The target is the putative gamma-glutamylcyclotransferase PH0828, from Archaea.

Target sequence: MSYKEKSVRIAVYGTLRKGKPLHWYLKGAKFLGEDWIEGYQLYFEYLPYAVKGKGKLKVEVYEVDKETFERINEIEIGTGYRLVEVSTKFGKAFLWEWGSKPRGKRIKSGDFDEIR

Starting minibinder: MEEVAKKFLKNPKLMRRVLKELVKRGYLKGFKPDPNLSNPRVLKIVMQYPVAAEEILKELENQ

A model of the two together, with the target as the first chain:
């Protein structure tokens, strides 16, 4: 590998967020902060689903190394999400959206931390 | 929690037993296990209840 390690910026809205069960995937990642992004609606049916639409979505933005990004991408793609790029106040970031019809009930706030 | 998730990734049959027990105990109301769900998807669902999943795992490992 002749190319230098580069961080990858990601925006997470679901199970990878602080206090959520898969947050350990982000061990060692640099937390940049929280943001609200436009253009998504959040749904929940056993899992959170960010679906394009009029609304806002609470995200946490991290910088991760290539290996961490690839592990997350593998699990998210395998679950059925699709990788996209979004704009955040910390710059462009990758996000795993739900590319199919919404599933479950809408969380009108757009904030998955309300699911308890 | 990382250790529990790694055990499930190594043993999908055990993970799916834990899923069935979560449903039986009322954690996933209305959920019908579907063998066609991918293992990554099942993992994410089970890990929504990490304390209960770990307790069930310990019970199964003590048999």
């Amino acid at each position: 590998m002749s190319y230098k390690e580069k961080s990858v910026r990601i925006a997470v809205y679901g199970t990878l967020r602080k206090g959520k069960p898969l947050h350990w995937y982000l061990k060692g990642a640099k937390f940049l902060g929280e943001d609200w992004i436009e253009g998504y609606q959040l749904y929940f049916e056993y899992l959170p689903y960010a679906v394009k639409g009029k609304g806002k979505l609470k995200v946490e933005v991290y910088e991760v190394d290539k290996e961490t990004f690839e592990r997350i991408n593998e699990i998210e793609i395998g679950t059925g999400y699709r990788l996209v790029e979004v704009s955040t106040k910390f710059g462009k970031a990758f996000l795993w959206e739900w590319g199919s019809k919404p599933r479950g009930k809408r969380i009108k706030s757009g904030d998955f931390d309300e699911i308890r | 929690m990382e250790e529990v998730a790694k055990k499930f990734l190594k043993n999908p049959k055990l993970m799916r037993r834990v899923l069935k027990e979560l449903v039986k105990r009322g954690y996933l109301k209305g959920f019908k296990p579907d063998p066609n769900l991918s293992n990554p998807r099942v993992l994410k669902i089970v890990m929504q209840y990490p304390v209960a999943a770990e307790e069930i795992l310990k019970e199964l490992e003590n048999q």

Every structure and every effect on binding described here was computed rather than measured.

## Round 1: Q48M

The swap Q48M, in the binder's third helix, was predicted to strengthen binding greatly. Gln48 had made a hydrogen bond to the backbone of the target's Tyr46. Methionine gave that up and settled against the target's Pro21 and Phe44. A flexible, nonpolar side chain probably suited these rings better than an amide, which has to shed water to make its bond. The Met48 design became the incumbent.

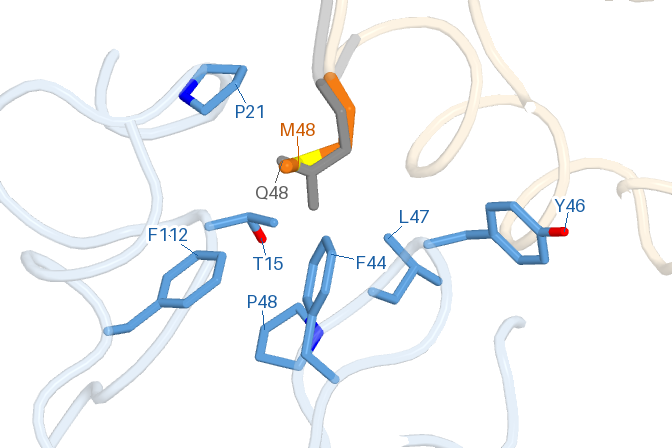
Q48M near the target's Pro21, Phe44 and Tyr46, with the old side chain in gray, the new one in orange and target residues in blue. In every panel, a dashed line is a polar contact in that particular model; the text goes by what most predictions agree on, which may be fewer bonds.

## Round 2: F31Y

With F31Y, the design was predicted to bind far more weakly. Phe31, in a binder loop, lay against the target's Tyr46 and made a backbone hydrogen bond to it, and tyrosine did both as well. The only contact lost was elsewhere, between the binder's Met1 and the target's Pro21. The added hydroxyl may have been hard to accommodate, but the contacts did not explain so large a loss. Phenylalanine stayed.

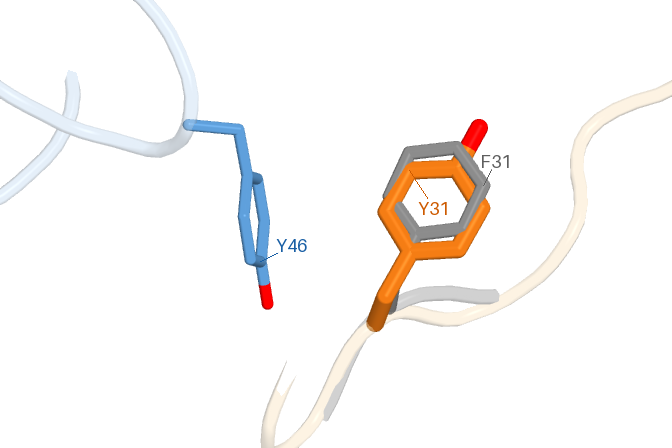
F31Y beside the target's Tyr46.

## Round 3: E2K and L9M

Two swaps in the first helix, E2K and L9M, were together predicted to weaken binding. The binder's Glu2 had rested on the target's Trp24 and formed a salt bridge with its Lys27. Lysine kept the tryptophan contact but lost the bridge, while Met9, like the leucine before it, only grazed the target's Tyr25 and Ile75. The charge reversal seemed the likelier cause, although it was not tested alone. Neither swap was kept.

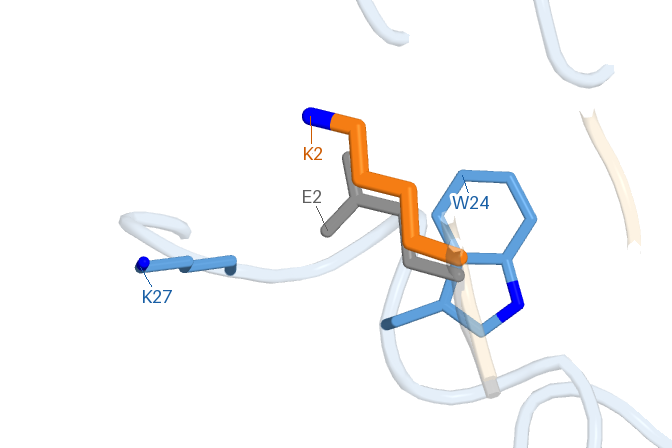
E2K with the target's Trp24 and Lys27.

## Round 4: L28P

The loop swap L28P was predicted to be severely damaging and was discarded. Proline still lay against the target's Tyr46, as leucine had, but the binder's Lys29 and Phe31 lost their backbone hydrogen bonds to that tyrosine. Because proline restricts the main chain, it probably bent the loop out of the shape those bonds required.

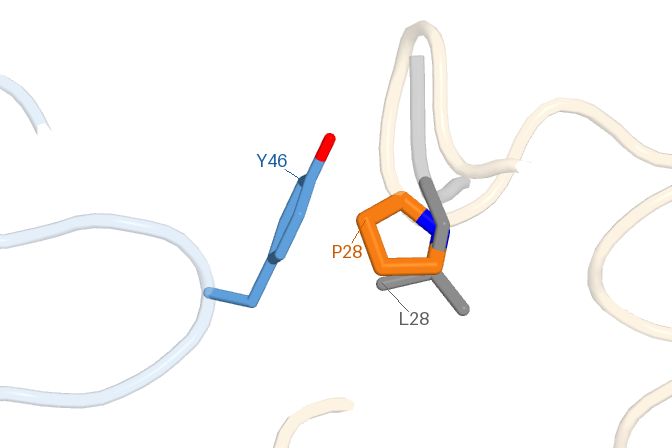
L28P next to the target's Tyr46.

## Round 5: K29F and F31W

A variant carrying K29F and F31W in the same loop was predicted to bind much more weakly. In the incumbent, both positions made backbone hydrogen bonds to the target's Tyr46, and Phe31 also leaned on it. The variant could not be placed reliably on the target, so its contacts were unknown. The bulkier rings may have crowded the loop, but neither could be singled out, and the incumbent stood.

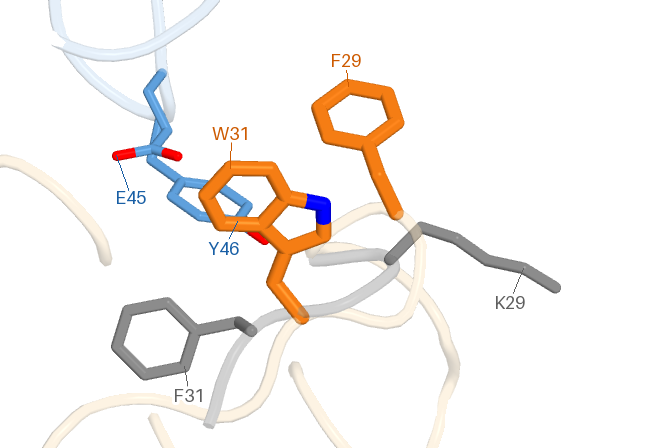
K29F and F31W, overlaid on the earlier design's pose, near the target's Glu45 and Tyr46.

## Round 6: R41K

R41K, in the third helix, was predicted to be tolerated, with essentially no change in binding. The binder's Arg41 lay against the target's Thr79, close to the like charge of its Arg103, and lysine reproduced that arrangement. One long, positive side chain apparently served about as well as the other. With nothing gained, arginine was retained.

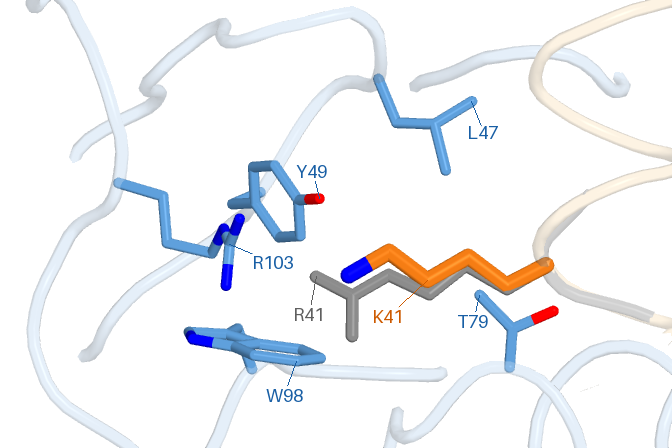
R41K among the target's Tyr49, Thr79, Trp98 and Arg103.

## Round 7: G30V and R41S

Combining G30V with R41S was predicted to weaken binding sharply. Gly30 in the binder's loop had made a backbone hydrogen bond to the target's Tyr46, whereas valine hardly reached that residue. Glycine can adopt backbone angles that a branched side chain resists, which could explain the lost bond. Ser41, meanwhile, exchanged arginine's packing against the target's Thr79 for a hydrogen bond to its backbone. This round could not separate the two effects, and both swaps were dropped.

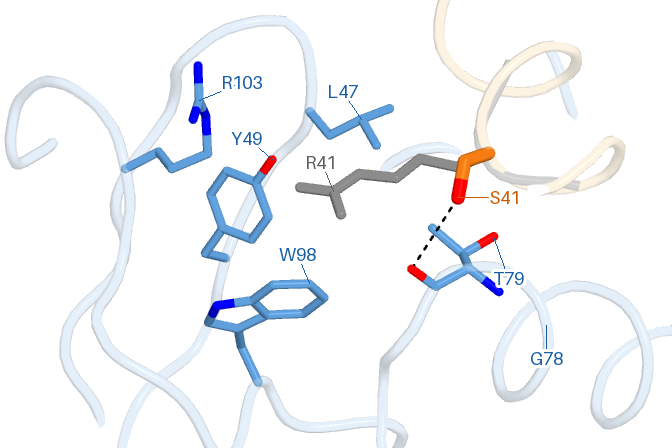
R41S with the target's Gly78, Thr79 and Arg103.

## Round 8: S38T and P50L

The design with S38T and P50L was predicted to bind more weakly and was set aside. In the loop before the third helix, Thr38 preserved serine's hydrogen bond to the backbone of the target's Gly78. Position 50, in the fourth helix, had no lasting contact with the target as either proline or leucine. The binder's Met48 even gained a contact with the target's Phe112, so the interface offered no clear reason for the loss.

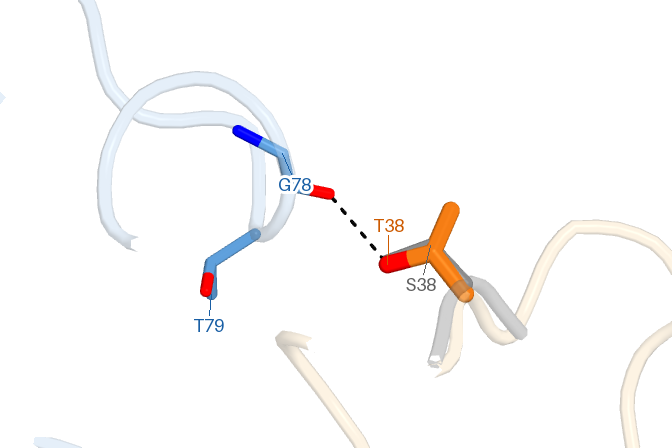
S38T beside the target's Gly78 and Thr79.

## Round 9: L9E and K44A

Together, L9E and K44A were predicted to be damaging. From the third helix, the binder's Lys44 had run along the target's Thr15, Leu22, Leu47 and Thr79 and formed a salt bridge with its Glu76. Alanine reached only Leu47. There were gains as well: Glu9 made a hydrogen bond to the target's Tyr25 and a salt bridge with its Arg71, and the binder's Pro40 acquired a backbone hydrogen bond to the target's Thr79. These probably could not repay the loss of a well-enclosed lysine, though Glu9 may have carried a cost of its own. The incumbent was unchanged.

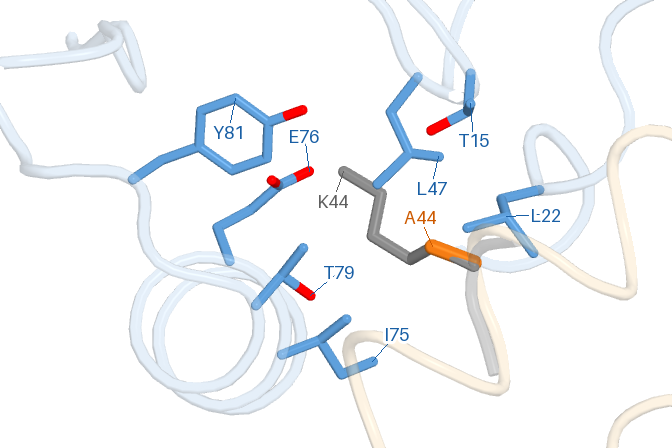
K44A amid the target's Thr15, Leu22, Leu47, Glu76 and Thr79.

## Round 10: E2I and R41D

Much weaker binding was predicted for E2I with R41D, and neither was kept. The swaps removed the binder carboxylate that had paired with the target's Lys27 and the long side chain that had covered its Thr79. An aspartate might look like a natural partner for the target's Arg103, but the variant had no trustworthy placement from which to read new contacts, and the loss could not be assigned to either swap.

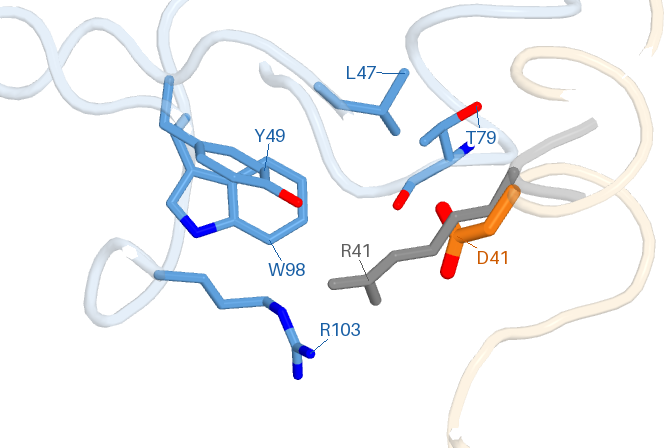
R41D with the target's Tyr49, Thr79 and Arg103.

## Round 11: S38Q and K44H

The pair S38Q and K44H was predicted to weaken binding. Gln38 merely brushed the target's Gly78, losing the hydrogen bond that serine had made. His44 fitted among the target's Leu22, Leu47, Ile75 and Thr79 and hydrogen-bonded to its Thr15 and Thr79, but lacked lysine's salt bridge with Glu76. The binder's Met1 also left the target's Pro21. Either missing polar interaction could have mattered, and the incumbent remained.

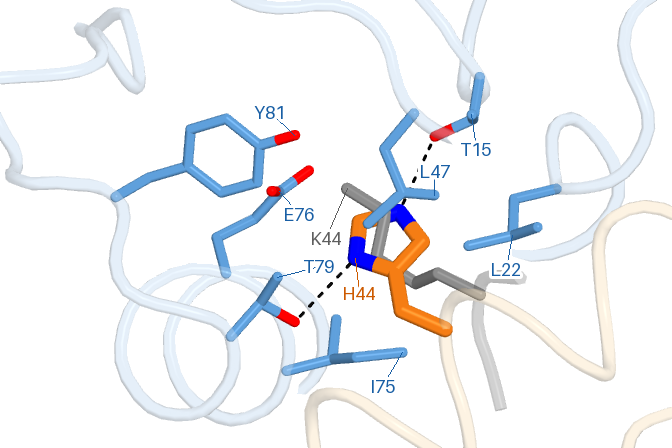
K44H among the target's Thr15, Leu22, Ile75, Glu76 and Thr79.

## Round 12: R41S

On its own, R41S was predicted to be damaging. Serine again bonded to the backbone of the target's Thr79 instead of packing against the residue, and the binder's Lys44 lost touch with the target's Thr15. A short polar side chain seemed a poor substitute for a long basic one, and arginine stayed. The loss was smaller than in round 7, which suggested that G30V had added harm there.

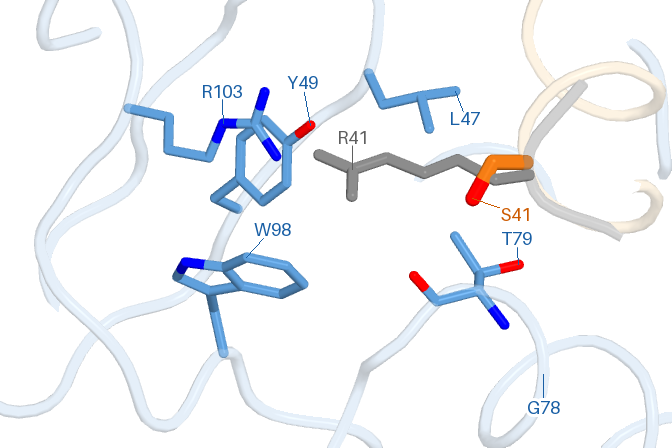
R41S near the target's Tyr49, Gly78, Thr79 and Arg103.

## Round 13: R41E

Reversing the charge with R41E was predicted to weaken binding greatly. Yet the contacts looked attractive: where arginine had rested on the target's Thr79, glutamate lay against its Leu47 and Trp98, hydrogen-bonded to its Tyr49 and formed a salt bridge with its Arg103. They did not account for the result. Across the variants at binder position 41, only arginine and lysine held up, so packing against Thr79, or positive charge itself, may have counted for more than pairing with Arg103. The swap was rejected.

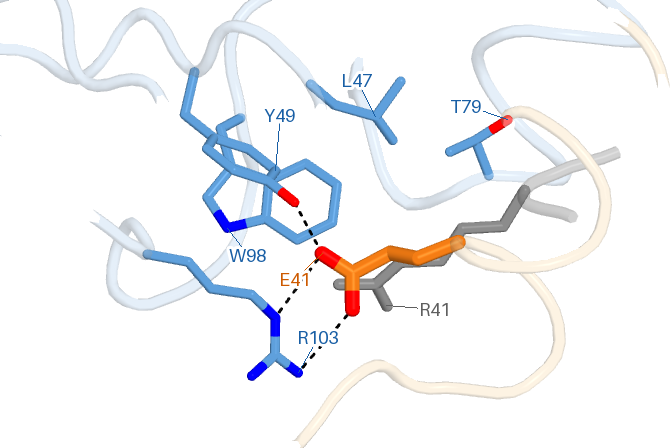
R41E with the target's Leu47, Tyr49, Trp98 and Arg103.

## Round 14: K29P and L43F

With K29P and L43F, the design was predicted to bind more tightly. Pro29 kept the loop's backbone hydrogen bond to the target's Tyr46, which proline at position 28 had disrupted. In the third helix, Leu43 had touched the target's Ile75, and the larger phenylalanine spanned both Ile75 and Leu22. The binder's Pro40 gained a backbone hydrogen bond to the target's Thr79, Met48 reached the target's Leu47, and Pro50 replaced Met1 against the target's Pro21.

Fuller hydrophobic packing and a stiffer loop were both plausible contributors. The two swaps went forward together in the new incumbent.

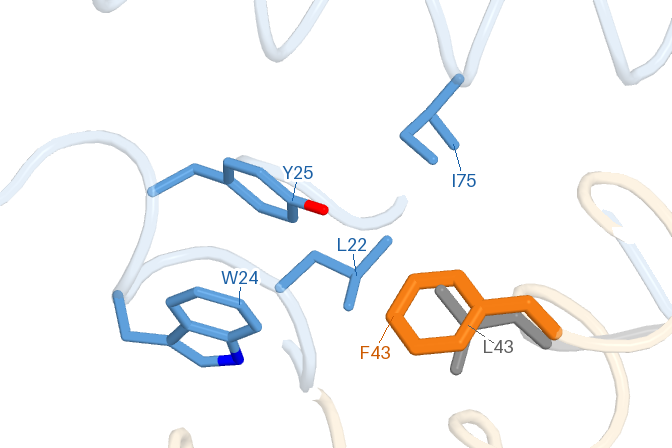
L43F beside the target's Leu22, Trp24, Tyr25 and Ile75.

## Round 15: F43V and K44Q

The neighboring swaps F43V and K44Q were predicted to be tolerated, leaving binding about level. Valine lost phenylalanine's hold on the target's Leu22 and Ile75. Gln44 still lay along the target's Leu22, Leu47 and Ile75, and replaced the salt bridge with hydrogen bonds to its Thr15, Glu76 and Thr79. The binder's Met1, Lys6 and Ile45 picked up the target's Pro21, Trp24 and Tyr46, respectively, while Met48 and Pro50 lost their newly gained contacts. Glutamine's bonds may have offset the lost ring, but neither swap was tried alone. The incumbent kept Phe43 and Lys44.

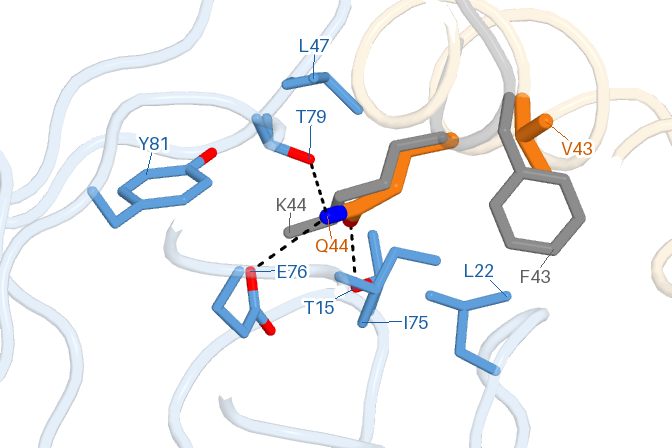
K44Q and F43V with the target's Thr15, Leu22, Ile75, Glu76 and Thr79.

## Round 16: A5G and P40Q

A5G and P40Q were jointly predicted to be advantageous. In the first helix, Gly5 gave up most of alanine's contact with the target's Trp24. In the third, Gln40 did as proline had, lying against the target's Ile75 and Gly78 with a backbone hydrogen bond to its Thr79. The new contacts appeared elsewhere: the binder's Met1 settled on the target's Pro21 and Trp24, and Phe43 reached the target's Tyr25. The binder may have shifted into a closer fit, though which swap allowed that was unclear. Both entered the incumbent.

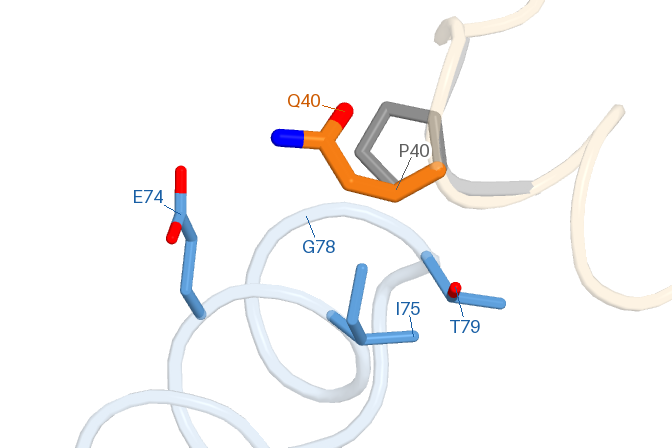
P40Q near the target's Ile75, Gly78 and Thr79.

## Round 17: Q40A and M48A

Trimming two side chains with Q40A and M48A was predicted to be highly damaging. Ala40 retained glutamine's contacts, but Ala48 lost methionine's packing against the target's Phe44 and Leu47 and only skimmed its Pro21. The binder's Met1 left the target's Pro21 and Trp24, and Lys44 left the target's Thr15, although Phe43 gained Trp24. Read alongside round 1, this pointed to the missing methionine as the likelier cause. Neither swap was adopted.

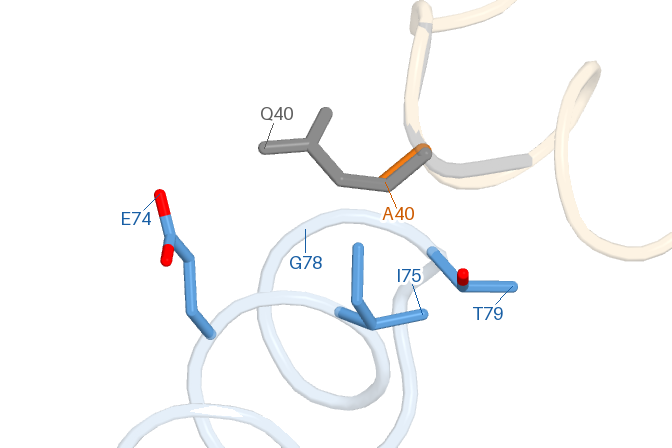
Q40A beside the target's Glu74, Ile75, Gly78 and Thr79.

## The final design

The best design was the incumbent from round 16, carrying A5G, K29P, P40Q, L43F and Q48M. Its interface was modelled with confidence, and it was predicted to bind far more tightly than the starting design.

Final sequence: MEEVGKKFLKNPKLMRRVLKELVKRGYLPGFKPDPNLSNQRVFKIVMMYPVAAEEILKELENQ

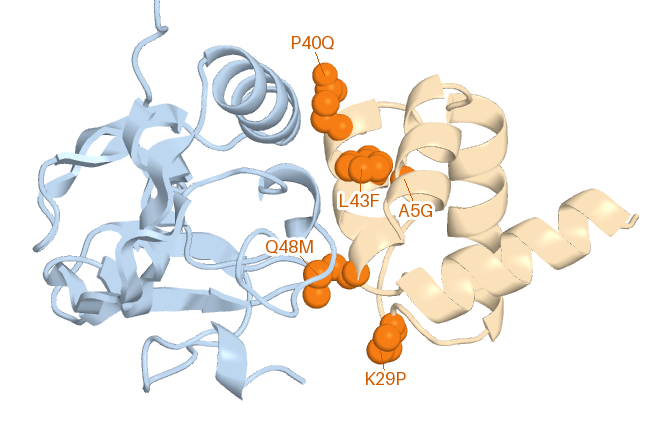
The whole final complex, with the target in pale blue, the binder in pale orange and side chains that differ from the start as orange spheres.

## What this target wants from a binder

The predictions favored a third helix that covered the target's nonpolar surface with sizeable side chains. The clearest case was methionine at binder position 48, against the target's Phe44 and Leu47, the only gain traced to a single swap. Phenylalanine at 43, across the target's Leu22, Tyr25 and Ile75, belonged to a favorable pair. Position 44 appeared to need a long side chain whose polar tip could engage the target's Glu76, meaning lysine or, alongside Val43, glutamine. At 41, arginine or lysine was preferred despite the target's nearby Arg103.

The predictions also favored preserving the binder loop from 28 to 31 and its backbone hydrogen bonds to the target's Tyr46. That meant keeping Leu28, Gly30 and Phe31, with proline acceptable at 29. Gly5 and Gln40 were supported only as a pair. Glu2, paired with the target's Lys27, and Ser38, bonded to its Gly78, seemed worth keeping, although they were only ever changed alongside other residues.

The changes to avoid, on these predictions, were proline at 28, larger rings at 31, short or acidic residues at 41, and probably valine at 30 and alanine at 44 or 48. An extra hydrogen bond or salt bridge was a poor guide by itself, since several variants gained one and were still predicted to bind more weakly.